The target is a CBS domain-containing protein from Bacillales.

Target sequence: MAVIEEVMTRSVETCSPSSSVIEVAKKMKELDVGVMPLEEGNQLVGLVTDRDIVINGLAEKETGDFKARDVMTKDPECVHPDTDINEAFNLMSEKQIRRLPVVDQNNQLAGIVSIGDLAVKLNENRESGDALDQISRPAKPEK

Starting nanobody, numbered sequentially along the chain: EVQLVESGGGVVQPGGSLRLSCVASRITISGSTNAWYRQTPGNQRDWLATIMRSGFTFYADSVKGRFTVSRDNAKNTVYLQMNSLRPEDTALYYCRDSRRGYWGQGTLVTVSS

Co-folded model of the target and the binder:
């Protein structure tokens, strides 16, 4: 069985939950990502998306002077490096998650995975093993 | 030491039902994501069903509509209700703590007449 460790991105940039959302947004722009993991004390403590900043920050607060912790998703959905890629893909599809943090048993960030990377890996496995019903996928990979 | 112990396996006729249990020790089920897998001889383990910390459930296509995963936090136990069993469901069934990576020892389910 193919596992998340085989497809995850290991070199993950993070921010502190004490970071301003401006700092987070600038890092998102620099890295061309819509999600930023938040770490504190070598532990994953949350996720911030560009949508969080807009909807939970700017739309509710009159200024951009708020911290990542003020808009973050606490206790985000996570997977383990040994998680089966079909399990992770189904989770991400069902919850409409595009990027998912990967943590070890100590809640330390090991990587991040995108639904697009999983879709590619799943297609490669089908082409290698059995081409029969490879199959009209209902959705296209997303960036 | 963290342990996941599966039980409830056995022999059942096609079309029958079984309920598997997975009891956890030294880890709280409510704080974790739990999954069920199965393995046939000579093959890799196949993912079947997952229940998230939130209670959200999702399933592999091969078992959707027939299997139901659930959890009883008071008993620190995860369940797999298996209905409409088929001979191809014959396998060793494993419980997993998906977030932390722990596995159980497996319980055998045999579907035959």
């Amino acid at each position: 069985m193919a596992v998340i460790e085989e497809v995850m991105t290991r070199s993950v940039e993070t921010c502190s939950p004490s970071s301003s959302v401006i700092e987070v947004a600038k890092k998102m722009k620099e890295l061309d990502v819509g999600v930023m993991p938040l770490e504190e004390g070598n532990q994953l403590v949350g996720l911030v998306t560009d949508r969080d900043i807009v909807i939970n920050g700017l739309a509710e607060k009159e200024t951009g002077d708020f911290k990542a912790r003020d808009v973050m998703t606490k206790d985000p959905e996570c997977v383990h490096p040994d998680t089966d890629i079909n399990e992770a893909f189904n989770l991400m599809s069902e919850k409409q998650i595009r990027r998912l943090p990967v943590v070890d048993q100590n809640n330390q960030l090991a990587g991040i995975v995108s639904i697009g990377d999983l879709a590619v890996k799943l297609n490669e496995n089908r082409e290698s093993g059995d081409a029969l019903d490879q199959i009209s996928r209902p959705a296209k990979p997303e960036k | 030491e963290v342990q996941l112990v599966e039980s409830g396996g056995g022999v059942v006729q096609p079309g029958g039902s079984l309920r598997l249990s997975c009891v956890a020790s030294r880890i709280t089920i409510s704080g974790s994501t739990n999954a069920w897998y199965r393995q046939t001889p000579g093959n890799q383990r196949d993912w079947l069903a997952t229940i998230m910390r939130s209670g959200f459930t999702f399933y592999a296509d091969s078992v959707k509509g027939r299997f139901t995963v659930s959890r009883d936090n008071a008993k620190n136990t995860v369940y797999l209700q298996m209905n409409s069993l088929r001979p191809e469901d014959t396998a060793l069934y494993y419980c997993r703590d998906s977030r932390r990576g722990y596995w159980g020892q497996g319980t055998l389910v045999t579907v035959s007449s």

Every structure and outcome here is a computer prediction, with no laboratory measurement behind it.

## Round 1: Positions 53 and 56

Two swaps change the binder's CDR2 loop: arginine 53 to asparagine and phenylalanine 56 to tyrosine. Arg53 hydrogen-bonds to the target's backbone at Asp75 and Pro76, while Phe56 rests against target Glu94 and Lys95.

The variant's predicted binding parallels that of the starting design, which remains the baseline. Asn53 finds no steady partner, and Tyr56 keeps only Glu94. A new hydrogen bond from binder Trp103 to target Asp82 may offset the losses.

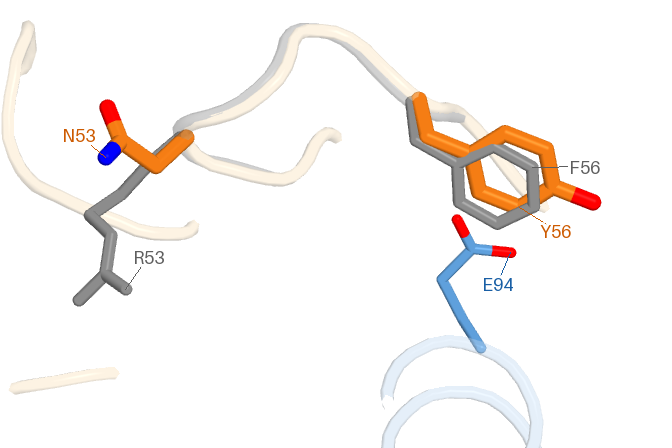
Arginine 53 to asparagine and phenylalanine 56 to tyrosine near target Glu94, with the old binder overlaid on the new pose, old side chains gray, new ones orange and target residues blue. Only one of the repeated predictions is pictured each time, with dashes for its possible hydrogen bonds; the text goes by what most predictions agree on, which may be fewer bonds.

## Round 2: Positions 54 and 58

The CDR2 swaps are serine 54 to aspartate and phenylalanine 58 to threonine. Ser54 has no steady contact, whereas Phe58 lies against Glu87, Asn90 and Leu91 on a target helix.

With both, the complex is predicted to be more stable, and this becomes the baseline. Asp54 forms a salt bridge with target Lys95, and Thr58 hydrogen-bonds to target Glu94. Binder Arg53 also gains a salt bridge with target Asp75. Polar groups plausibly suit this charged surface, though neither swap can be credited alone.

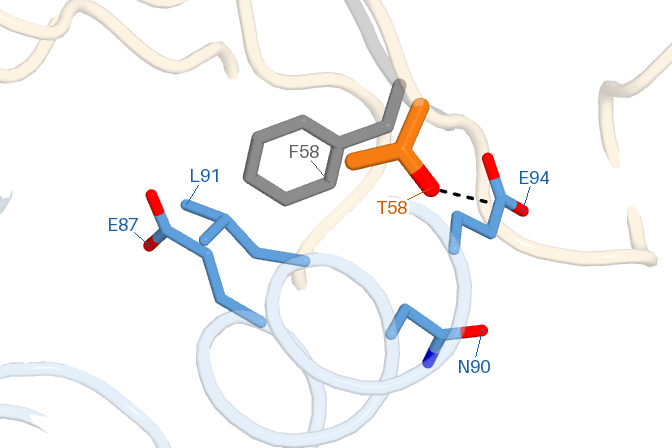
Phenylalanine 58 to threonine, with target Glu87, Asn90, Leu91 and Glu94.

## Round 3: Positions 56 and 57

Still in CDR2, this round changes phenylalanine 56 to leucine and threonine 57 to valine. Phe56 contacts target Glu94 and Lys95, and Thr57 only grazes Glu94.

This binder is expected to bind more strongly, so both swaps carry forward. Leu56 keeps Glu94, and Val57 has no steady contact. Binder Met52 now meets target Glu94 and Thr58 meets target Asn90, while Thr58 and Lys64 lose their polar bonds to Glu94. Less bulk at 56 may let the loop settle, but the swaps' effects cannot be separated.

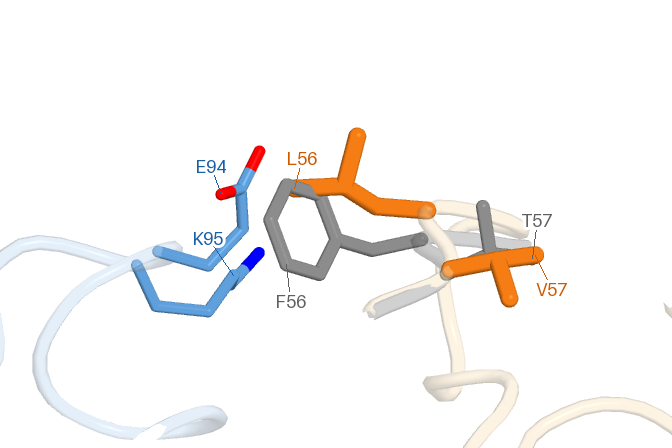
Phenylalanine 56 to leucine and threonine 57 to valine, with target Glu94 and Lys95.

## Round 4: Position 50

The swap is threonine 50 to lysine, in CDR2. Thr50 sits against target Glu87 and hydrogen-bonds to it.

Against the baseline, the variant loses heavily on predicted affinity and is dropped. It has no reliable pose. Although lysine complements glutamate in charge, its long chain probably cannot fit where threonine does.

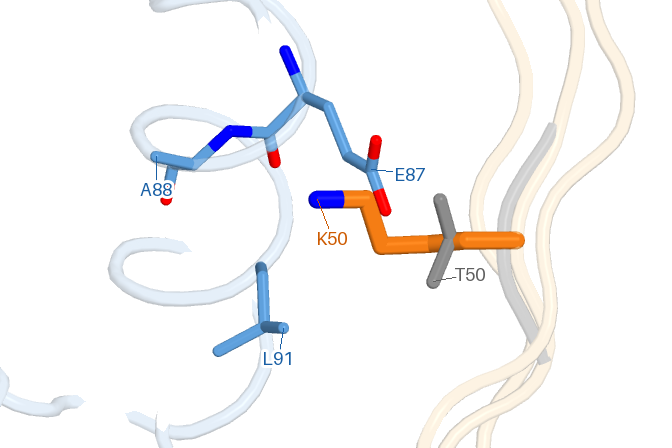
Threonine 50 to lysine, overlaid on the earlier pose, with target Glu87, Ala88 and Leu91.

## Round 5: Positions 59 and 102

Two hydroxyls are removed: tyrosine 59 to phenylalanine in CDR2 and tyrosine 102 to phenylalanine in CDR3. Tyr59 brushes target Asn90, and Tyr102 leans on target Gln105.

The predicted outcome for engaging the target is essentially no change, and the baseline stays. Both rings keep their contacts, suggesting that the hydroxyls contribute little.

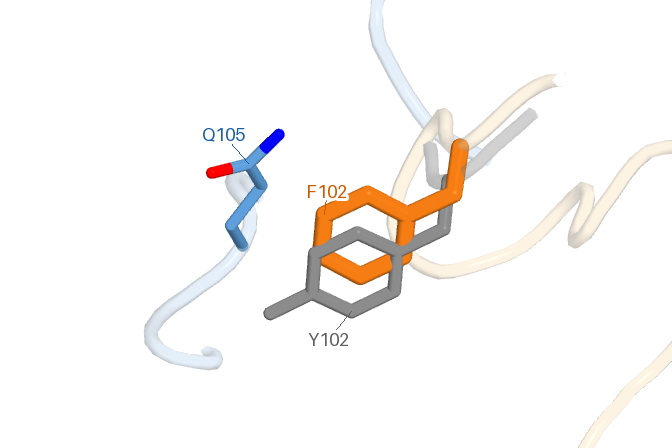
Tyrosine 102 to phenylalanine, with target Gln105.

## Round 6: Position 58

This round changes threonine 58 to leucine in CDR2, where Thr58 rests on target Asn90.

The variant's modelled binding falls short of the baseline's, so threonine stays. Leu58 reaches target Asn90, Leu91 and Glu94, but the binder loses contacts elsewhere: Thr33 with target Glu77, Tyr37 with Glu87 and Met52 with Glu94. The larger side chain may push its neighbors out of position.

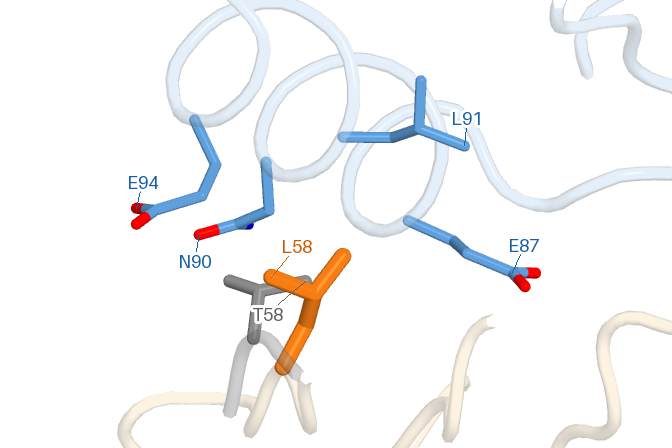
Threonine 58 to leucine, with target Glu87, Asn90, Leu91 and Glu94.

## Round 7: Positions 58 and 100

The swaps are threonine 58 to serine in CDR2 and arginine 100 to lysine in CDR3. The old residues contact target Asn90 and Gln105, respectively.

A binder with both is predicted to form a less stable complex, and the pair is set aside. Both replacements merely skim the target, and binder Thr50 no longer nestles against target Glu87. Looser packing may be responsible, at either position or both.

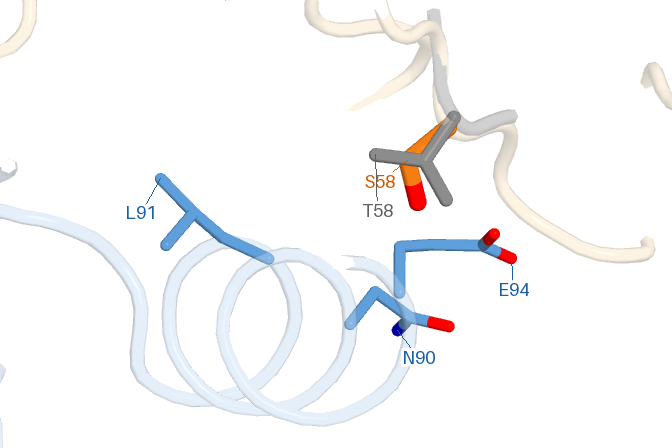
Threonine 58 to serine, with target Asn90, Leu91 and Glu94.

## Round 8: Position 54

The CDR2 swap is aspartate 54 to tyrosine. Asp54 holds the salt bridge with target Lys95.

This binder is computed to bind far more weakly than the baseline and is discarded. Tyr54 hardly reaches Lys95. The lost charge pairing is a likely cause, perhaps compounded by the ring's bulk.

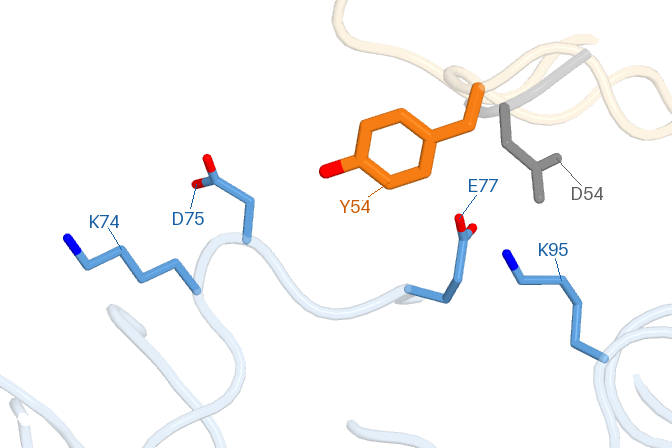
Aspartate 54 to tyrosine, with target Lys74, Asp75, Glu77 and Lys95.

## Round 9: Position 56

This round changes leucine 56 to serine in CDR2. Leu56 lies against target Glu94.

The variant wins on predicted affinity and becomes the baseline. Ser56 only brushes target Glu94 and Lys95. Binder Met52 regains target Glu77, although Arg53 loses its salt bridge and Tyr102 its contact. The contacts do not clearly explain the gain, but a small polar residue may suit these charged neighbors better than a greasy one.

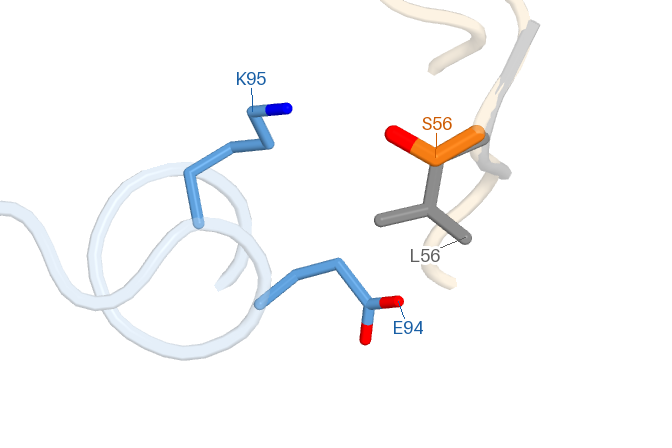
Leucine 56 to serine, with target Glu94 and Lys95.

## Round 10: Position 100

The swap is arginine 100 to tyrosine in CDR3, where Arg100 rests against Gln105 in a target loop.

The predicted effect on binding is negligible, so arginine stays. Tyr100 keeps the contact and adds a backbone hydrogen bond to Gln105, while binder Arg99 loses its bond to the backbone of target Pro76. These shifts may cancel out.

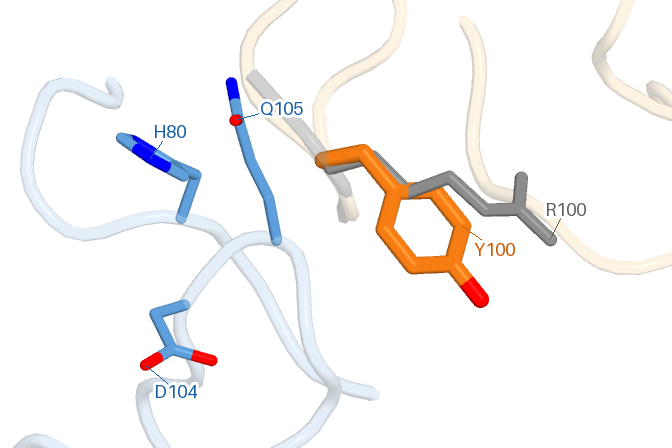
Arginine 100 to tyrosine, with target His80, Asp104 and Gln105.

## Round 11: Positions 54 and 98

The swaps are aspartate 54 to glutamine in CDR2 and serine 98 to arginine in CDR3. Asp54 pairs with target Lys95. Ser98 hydrogen-bonds to target Glu87 and, through its backbone, to His80 and Thr83.

The variant's predicted binding falls far below the baseline's, and neither swap is kept. No dependable pose emerges. Glutamine removes a charge and arginine may crowd a tight site, so either could be responsible.

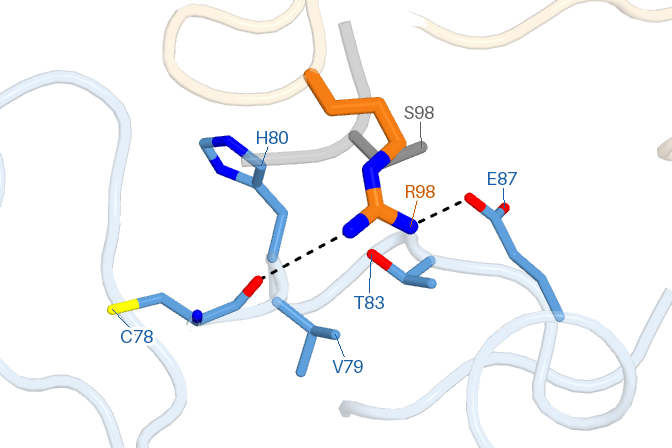
Serine 98 to arginine, with target Cys78, Val79, His80, Thr83 and Glu87.

## Round 12: Positions 33 and 52

This round changes threonine 33 to serine in CDR1 and methionine 52 to leucine in CDR2. Thr33 hydrogen-bonds to target Glu77, and Met52 spans target Glu77, Leu91, Glu94 and Lys95.

With these swaps, the complex is expected to be less stable, so the baseline holds. Ser33 preserves its bond, but Leu52 reaches only Leu91 and Lys95. Leucine's shorter reach is the likelier cause, though it is not tested alone.

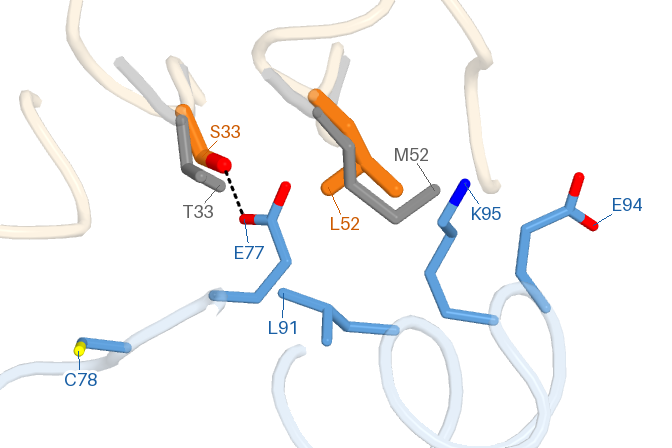
Methionine 52 to leucine and threonine 33 to serine, with target Glu77, Cys78, Leu91, Glu94 and Lys95.

## Round 13: Position 59

The CDR2 swap is tyrosine 59 to lysine. Tyr59 makes only glancing contact with target Asn90.

This binder is predicted to bind about as strongly as the baseline, which stays. Lys59 has no steady partner, consistent with a position at the interface's edge.

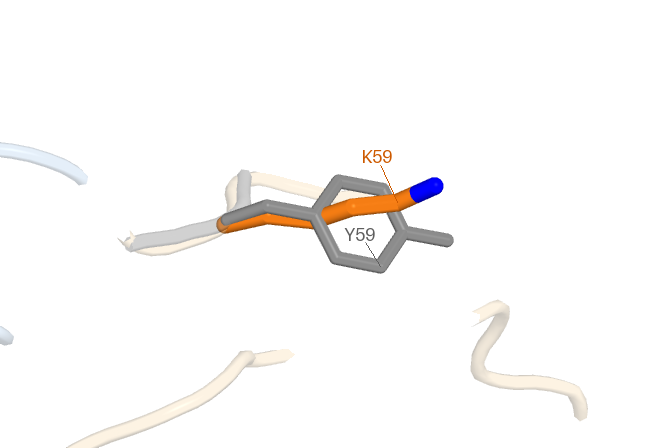
Tyrosine 59 to lysine, with no target residue near enough to draw.

## Round 14: Positions 58 and 59

The CDR2 swaps are threonine 58 to serine and tyrosine 59 to glutamine. Thr58 now contacts target Asn90 and Glu94, while Tyr59 grazes Asn90.

The variant roughly ties on predicted affinity and is not adopted. Ser58 retains Asn90, and Gln59 makes no lasting contact. Serine seems tolerable here, so round 7's loss may reflect Lys100 or that round's different baseline.

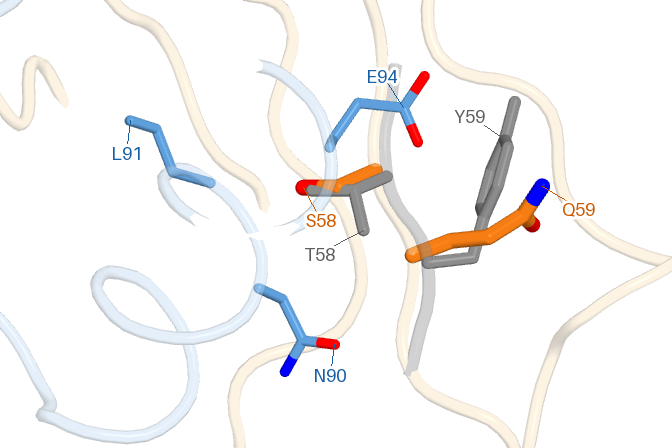
Threonine 58 to serine and tyrosine 59 to glutamine, with target Asn90, Leu91 and Glu94.

## Round 15: Positions 33 and 101

The swaps are threonine 33 to lysine in CDR1 and glycine 101 to valine in CDR3. Thr33 bonds to target Glu77, and Gly101 lightly touches target His80 and Asp82.

The predicted outcome is a large loss of binding, and both are dropped. The binder adopts a different pose, with Lys33 grazing target Asp82 and Val101 against target Glu87 and Leu91. Added bulk at either position may disrupt the original fit.

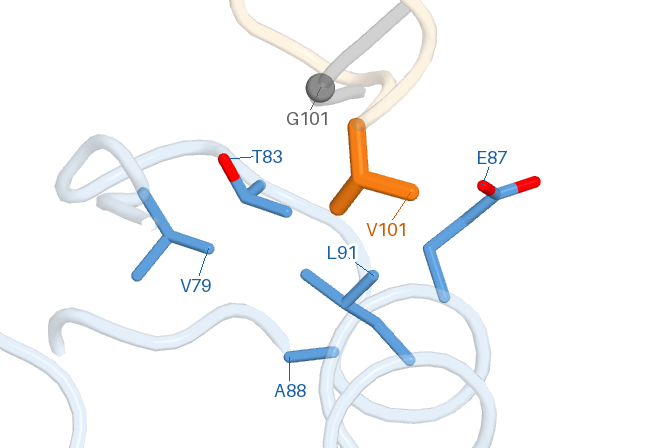
Glycine 101 to valine, with the old binder overlaid on the new pose, near target Val79, Thr83, Glu87, Ala88 and Leu91.

## What the target wants

The best design comes from round 9 and carries Asp54, Ser56, Val57 and Thr58. Its interface is confidently modelled, and its predicted binding far exceeds that of the start.

Final sequence: EVQLVESGGGVVQPGGSLRLSCVASRITISGSTNAWYRQTPGNQRDWLATIMRDGSVTYADSVKGRFTVSRDNAKNTVYLQMNSLRPEDTALYYCRDSRRGYWGQGTLVTVSS

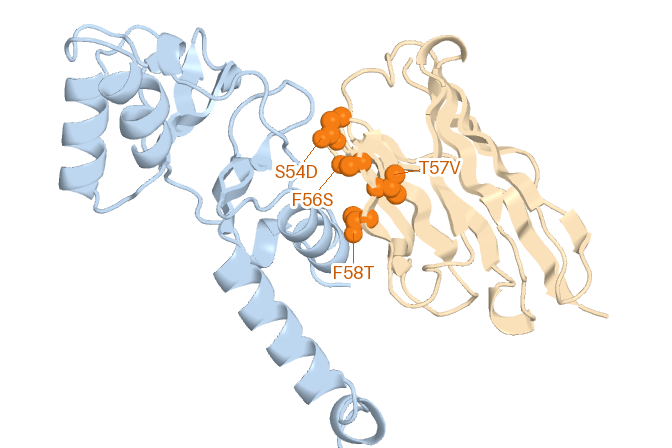
The final complex, with the target pale blue, the binder pale orange and side chains that differ from the start as orange spheres.

The predictions favor compact hydrogen-bonding residues at binder positions 50 and 98, which join framework Tyr37 and Trp47 around target Glu87. They also favor a small hydroxyl at 33 for target Glu77, a flexible methionine at 52 across target Leu91, and aspartate at 54 opposite target Lys95. Small polar side chains suit 56 and 58. In CDR3, Arg96 pairs with target Asp82 and Arg99 bonds to target Pro76 and Asn107, though neither is varied.

Binder positions 59 and 102 appear tolerant, and 100 accepts tyrosine. The predictions argue against lysine at 50, tyrosine at 54 and leucine at 58 and, on the weaker evidence of paired swaps, against added bulk at 33, 98 or 101.